# Tuning a helical minibinder against a CdiI immunity protein

A tyrosine on one of the target's helices lies in the middle of this binding site, with other aromatic rings beside it and charged side chains farther out. The target is a CdiI immunity protein domain-containing protein, and the binder began as an 87-residue design with two helices.

Target sequence: MSLELPPEGEPVGFRPSDLPHHATDPGVEAFFRYALSHEFVRDLPEYRADTRRVGPVFGRHLREAFEYLLRERPCDVIDWSRLTRVAFEDEARLYDYLRGVFDHLFGDRPEPPVPPDPEAPPPDWVDLLWS

Starting binder: MSEEEREEREEELIKIAPRRMPIAEIFVELQDAIDALRFLGRKLRKLGGEDPRIKEMLRLIDEGIRILREGQKAARKEREELRRRAQ

This is the structural model for those sequences.
Amino acid sequence: MSLELPPEGEPVGFRPSDLPHHATDPGVEAFFRYALSHEFVRDLPEYRADTRRVGPVFGRHLREAFEYLLRERPCDVIDWSRLTRVAFEDEARLYDYLRGVFDHLFGDRPEPPVPPDPEAPPPDWVDLLWS
Amino acid sequence: MSEEEREEREEELIKIAPRRMPIAEIFVELQDAIDALRFLGRKLRKLGGEDPRIKEMLRLIDEGIRILREGQKAARKEREELRRRAQ
Repeated sequence: MSLELPPEGEPVGFRPSDLPHHATDPGVEAFFRYALSHEFVRDLPEYRADTRRVGPVFGRHLREAFEYLLRERPCDVIDWSRLTRVAFEDEARLYDYLRGVFDHLFGDRPEPPVPPDPEAPPPDWVDLLWS
Repeated sequence: MSEEEREEREEELIKIAPRRMPIAEIFVELQDAIDALRFLGRKLRKLGGEDPRIKEMLRLIDEGIRILREGQKAARKEREELRRRAQ
């Protein structure tokens, strides 16, 4: 799916710089932007293995970033789509998904959650951004 | 972050399989470029989609998108090769 979004011309509420450890670990934003992108989210089990085996500091940084997101819920569906290019229909679906990713990476969930189908039509709010 | 933690994190970067992240980065950056071209095309259509010079610009935009998608296809192929080796 190719998500067409307007260029960022105005400040949005959430920014990647709001994530814990953003200033000191550029891998945190990179993980959300690239590893959780629509195309590569299916590789999450390899990241789970890497962070547990050889990357405990990175794993802790990601855990804390997810804990912030799940606790404060600062990111709406527009913010998330600008970061990851994944468009959720509403915030409830977004945060259910983020909980699922957290539980897979750091907990007992055996498989990563399934993100929105890239071949499906985007949510209605995507068209409203262009009106 | 302490100096010891920062050094440990830097050592982690060497050990974590970095090829997967660069491929994802390339793919996503290509997608961002495609999205920017699509946005530009939408603006040009609003300005005058029937103007022959605008039509030519739109054709070049479509050609650029096609080329960037070939780059994405190459990135997908490399990702699939890496997955096969990991099995």

All structures here were modelled, and computation rather than experiment decided whether a mutation strengthened binding, weakened it or left it alone. Each step was made on the parent sequence, meaning the best design up to that point, and compared with it.

## 1. D35H/F39M

The pair D35H/F39M gave a predicted loss. On the binder's first helix, D35 had hydrogen-bonded to target S2 and formed a salt bridge with target R85, while F39 had rested against target P6, P7 and W130. Histidine gives up the negative charge, and methionine lacks a flat ring to lay against prolines. Either could have mattered, but the variant could not be placed reliably on the target.

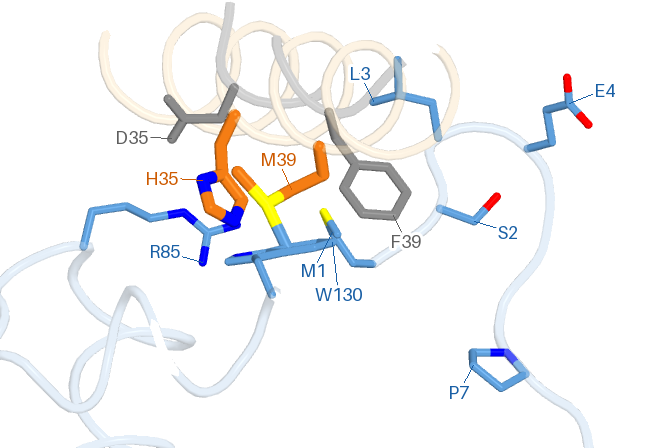
Binder mutations D35H/F39M near target S2, P7, R85 and W130, with old side chains in gray, new ones in orange and target residues in blue. Dashes in these pictures mark polar contacts in a single prediction; the text follows the consensus of the predictions, so the two can differ.

## 2. Q31Y/R79Y

Introducing two tyrosines, Q31Y/R79Y, led to a predicted loss. Binder Q31 had hydrogen-bonded to target S2. On the second helix, binder R79 had held both the backbone and the carboxylate of target E39 and leaned on target F40. No dependable binding mode emerged, perhaps because of the extra bulk or the missing charge.

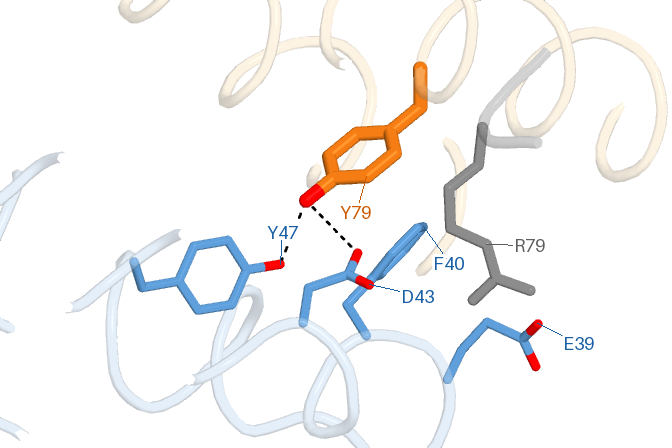
Binder mutation R79Y beside target E39, F40, D43 and Y47.

## 3. I16K/R79H

With I16K/R79H, predicted binding was essentially unchanged, and the parent sequence was kept. Binder I16 had touched target D50, whereas K16 found no lasting partner. Binder H79 let go of target E39 but stayed against F40 and hydrogen-bonded to D43. The binder also shifted, so new contacts may have offset those it lost.

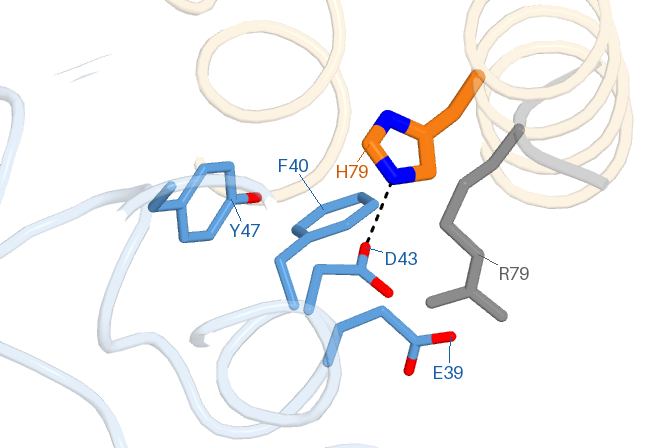
Binder mutation R79H with target E39, F40, D43 and Y47.

## 4. D35Y

On its own, D35Y produced a predicted loss. The variant had no trustworthy placement, so its contacts are unknown. Tyrosine cannot replace aspartate's salt bridge to target R85, and its ring may fit poorly beside target S2. This suggests a preference for a small acid here, consistent with step 1.

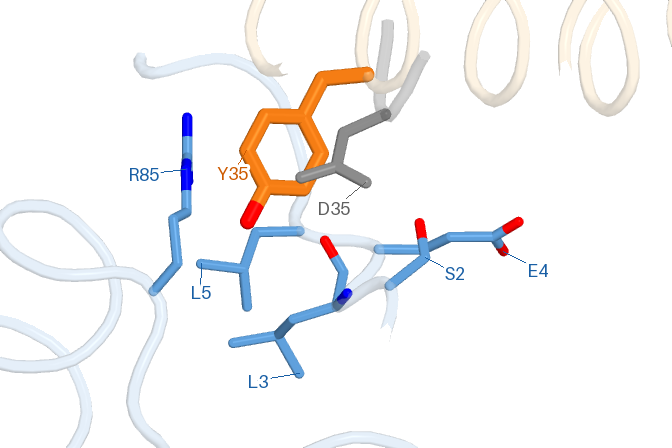
Binder mutation D35Y laid onto the parent's pose, near target S2, E4 and R85.

## 5. F39E/R83K

A predicted loss followed F39E/R83K. Glutamate put a charge where binder F39 had met the target's prolines and W130, while lysine kept the charge that binder R83 had offered target D43. The first change looks the harsher, but the two were not separated and the modelled complex was uncertain.

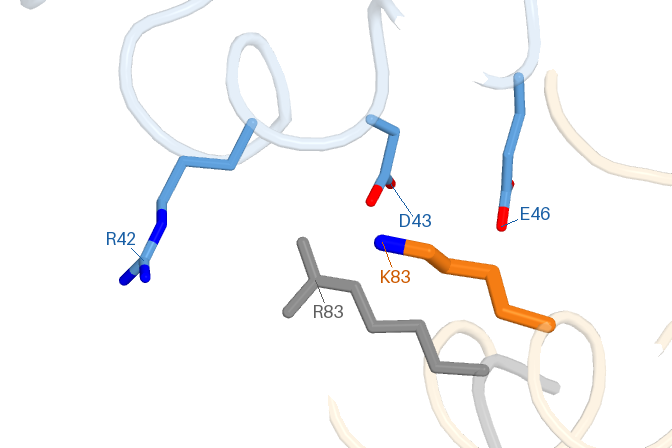
Binder mutation R83K superimposed on the parent's pose, beside target R42, D43 and E46.

## 6. E12R/R76W

E12R/R76W also came out as a predicted loss. Binder E12 had hydrogen-bonded to the backbone of target V57 and F58, and binder R76 had paired with target E39. Arginine cannot accept hydrogen bonds as glutamate does, and tryptophan cannot form a salt bridge. Without a reliable structure, both explanations remained possible.

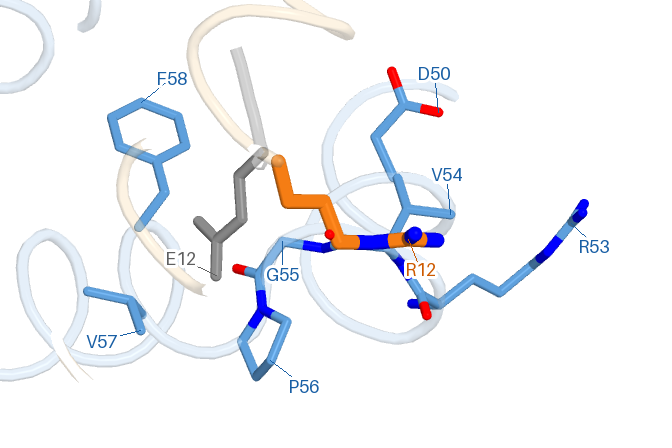
Binder mutation E12R laid onto the parent's pose, near target G55, V57 and F58.

## 7. E8L/F27K

The result of E8L/F27K was a predicted loss. Binder E8 had lain against target V57, and binder F27 against target E39 and F40. Lysine might seem a good partner for that glutamate, but it sacrifices the ring that met the target's phenylalanine. This may have been the cost, though the variant's position was too uncertain to tell.

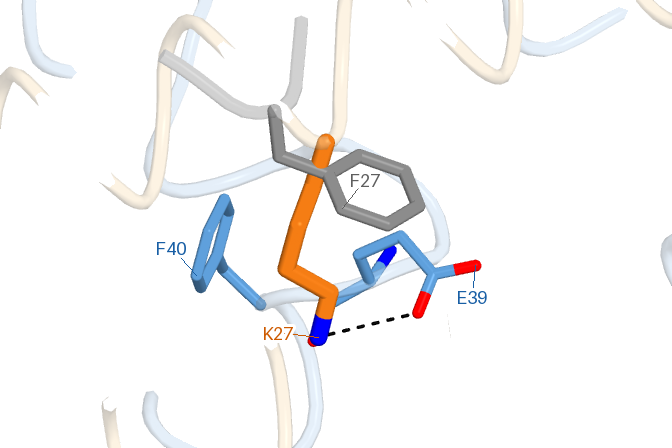
Binder mutation F27K next to target E39 and F40.

## 8. I23L/A24S

The neighboring mutations I23L/A24S brought a predicted loss. Both original residues had touched target F40, and binder A24 also met Y34, the target's central tyrosine. No clear bound arrangement was found. A snug aromatic patch may tolerate a differently branched side chain or an added hydroxyl poorly.

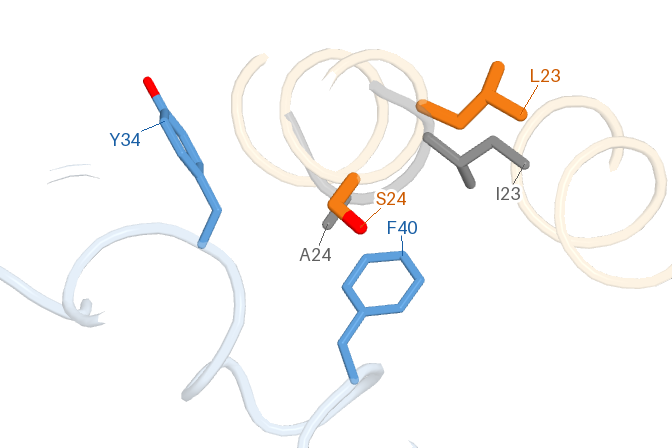
Binder mutations I23L/A24S with target Y34 and F40.

## 9. E25K

The charge reversal E25K gave a large predicted gain and was carried forward. Like the glutamate before it, binder K25 lay against target Y34, but the binder as a whole moved. Its M1 left target T24 and H61, and its E5 left target V57. Meanwhile, binder E10 formed a salt bridge with target R53, binder L13 settled against that arginine, and binder A17 reached target D50.

Lysine may suit an aromatic ring, and an acidic target, better than glutamate does. The benefit could also have come from reseating the first helix.

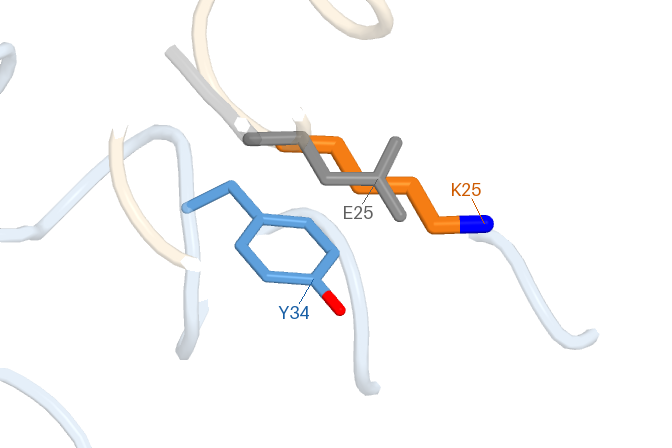
Binder mutation E25K beside target Y34.

## 10. K25Y/R53E

Against the new parent sequence, the binder mutations K25Y/R53E gave a predicted loss. Binder Y25 still touched target Y34, and binder position 53, on the second helix, had no persistent target contact before or after. The binder shifted, however, and its E10 and L13 parted from target R53. Removing two positive charges may have contributed, though neither mutation was tested alone.

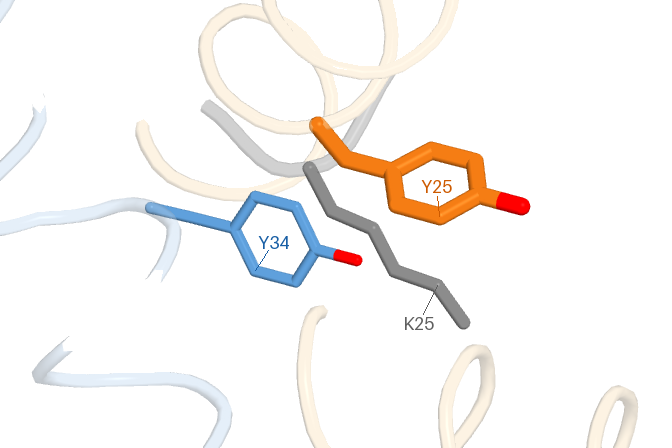
Binder mutation K25Y beside target Y34.

## 11. L47E

L47E caused a large predicted loss. Neither side chain at this position, late in the binder's first helix, steadily touched the target. Binder L13 lost its contact with target R53, which hardly explains so large an effect. Possibly the leucine helped hold the binder's own helices together.

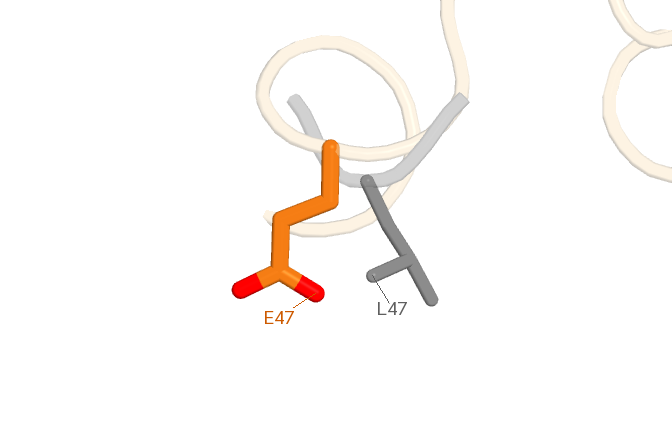
Binder mutation L47E, with no target residue close enough to draw.

## 12. P22L/K73E

P22L/K73E yielded a predicted gain, and both mutations joined E25K in the parent sequence. Neither position engaged the target directly, yet binder Q31 regained a hydrogen bond to target S2, and binder F39 a contact with target P6. Replacing proline may have steadied the first helix, but the charge reversal on the second could also have been responsible.

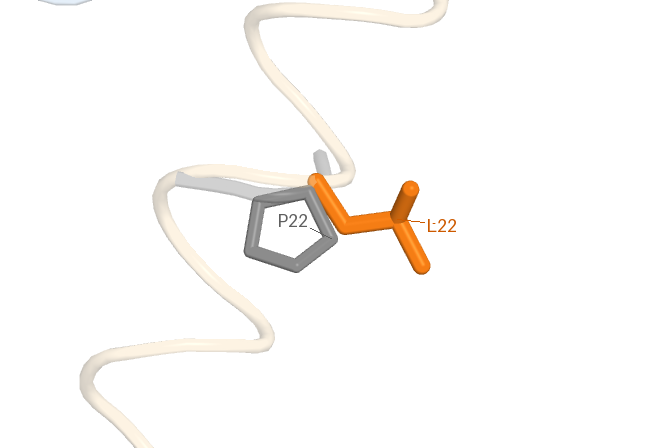
Binder mutation P22L, with no target residue near enough to show.

## 13. F27Y/R42N

Predicted binding held about level with F27Y/R42N, which was not adopted. Binder Y27 kept the contacts with target E39 and F40, supporting the idea from step 7 that a ring is useful here. Binder N42 no longer reached target W130, and the hydrogen bond from binder Q31 to target S2 disappeared, apparently at little net cost.

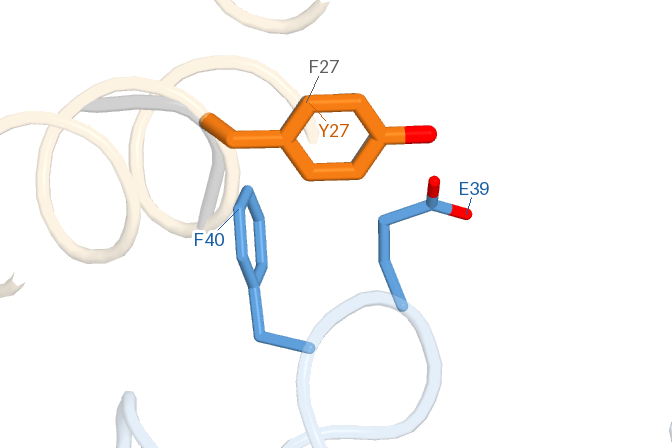
Binder mutation F27Y next to target E39 and F40.

## 14. I61V

I61V made no appreciable difference to predicted binding, so the parent sequence stood. This second-helix position had no regular target partner in either form, and the binder seemed to tolerate a side chain one carbon smaller.

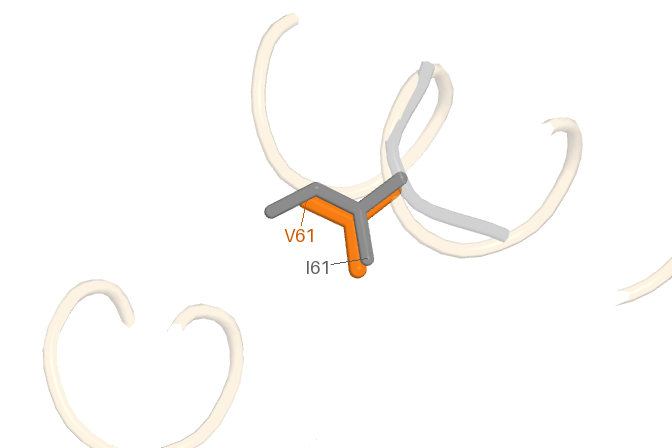
Binder mutation I61V, with no target residue within drawing distance.

## 15. D32S

D32S was predicted to be roughly neutral and was not retained. Binder D32 had formed a salt bridge with target R85, and serine substituted a hydrogen bond. That may have sufficed because binder D35 still offered the arginine a negative charge.

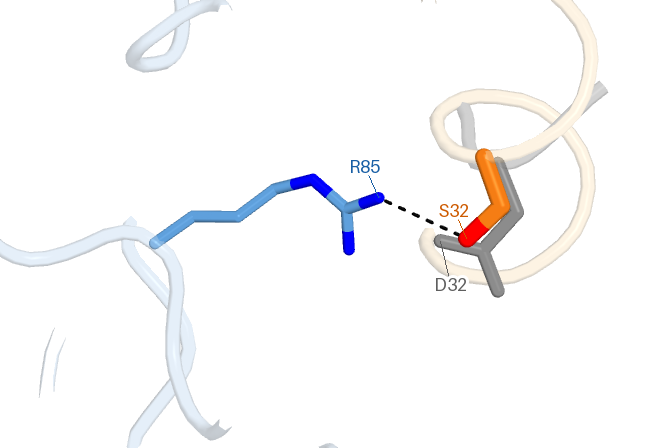
Binder mutation D32S beside target R85.

## 16. K25Q/Q31K

K25Q/Q31K resulted in a predicted loss. Binder Q25 stayed against target Y34, but without a charge. Binder K31 touched target S2, giving up glutamine's hydrogen bond there and its contact with target R85. Elsewhere, binder D35 lost its salt bridge to that arginine, and binder M21 left target Y34. Removing the charge at position 25 or adding one near the arginine could each explain the outcome.

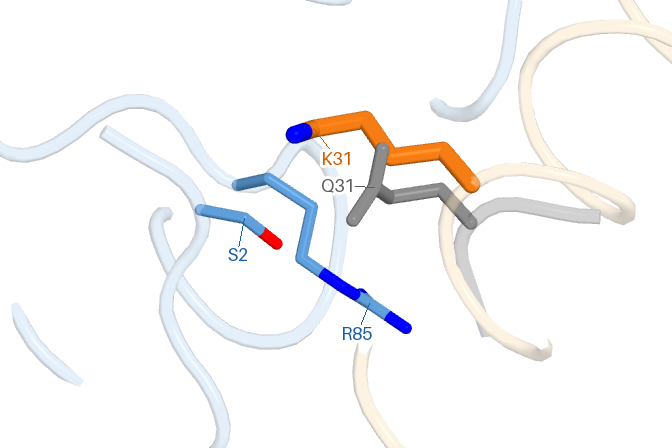
Binder mutation Q31K with target S2 and R85.

## What this target wants

The best design carried P22L/E25K/K73E. It showed a large predicted gain over the start, and its interface was modelled with confidence.

Final binder: MSEEEREEREEELIKIAPRRMLIAKIFVELQDAIDALRFLGRKLRKLGGEDPRIKEMLRLIDEGIRILREGQEAARKEREELRRRAQ

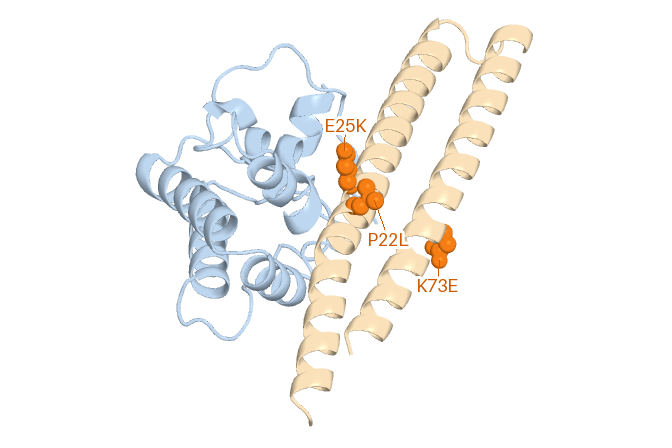
The final complex, with the target in pale blue, the binder in pale orange and the side chains changed by P22L/E25K/K73E as orange spheres.

The predictions favor a nonpolar stripe on the binder's first helix, with M21, I23, A24 and V28 covering the aromatic patch around target Y34 and F40. They favor lysine at binder position 25, an aromatic ring at 27, and phenylalanine at 39 facing target P6, P7 and W130. Apart from the lysine, these preferences rest on modelled contacts and paired mutations.

Around that stripe, the models favor complementary charges. Binder R20, R76, R79 and R83 met the acidic run of target E39, D43, E46 and D50, while binder E10 and D35 paired with target R53 and R85, respectively. Binder positions 32, 42 and 61 appeared more forgiving.

The predictions argue against a bulky replacement for binder D35 and, less directly, against polar substitutions in the nonpolar contacts. Positions away from the interface deserve equal care: the models favor leucine over glutamate at binder position 47, and binder L22 together with E73.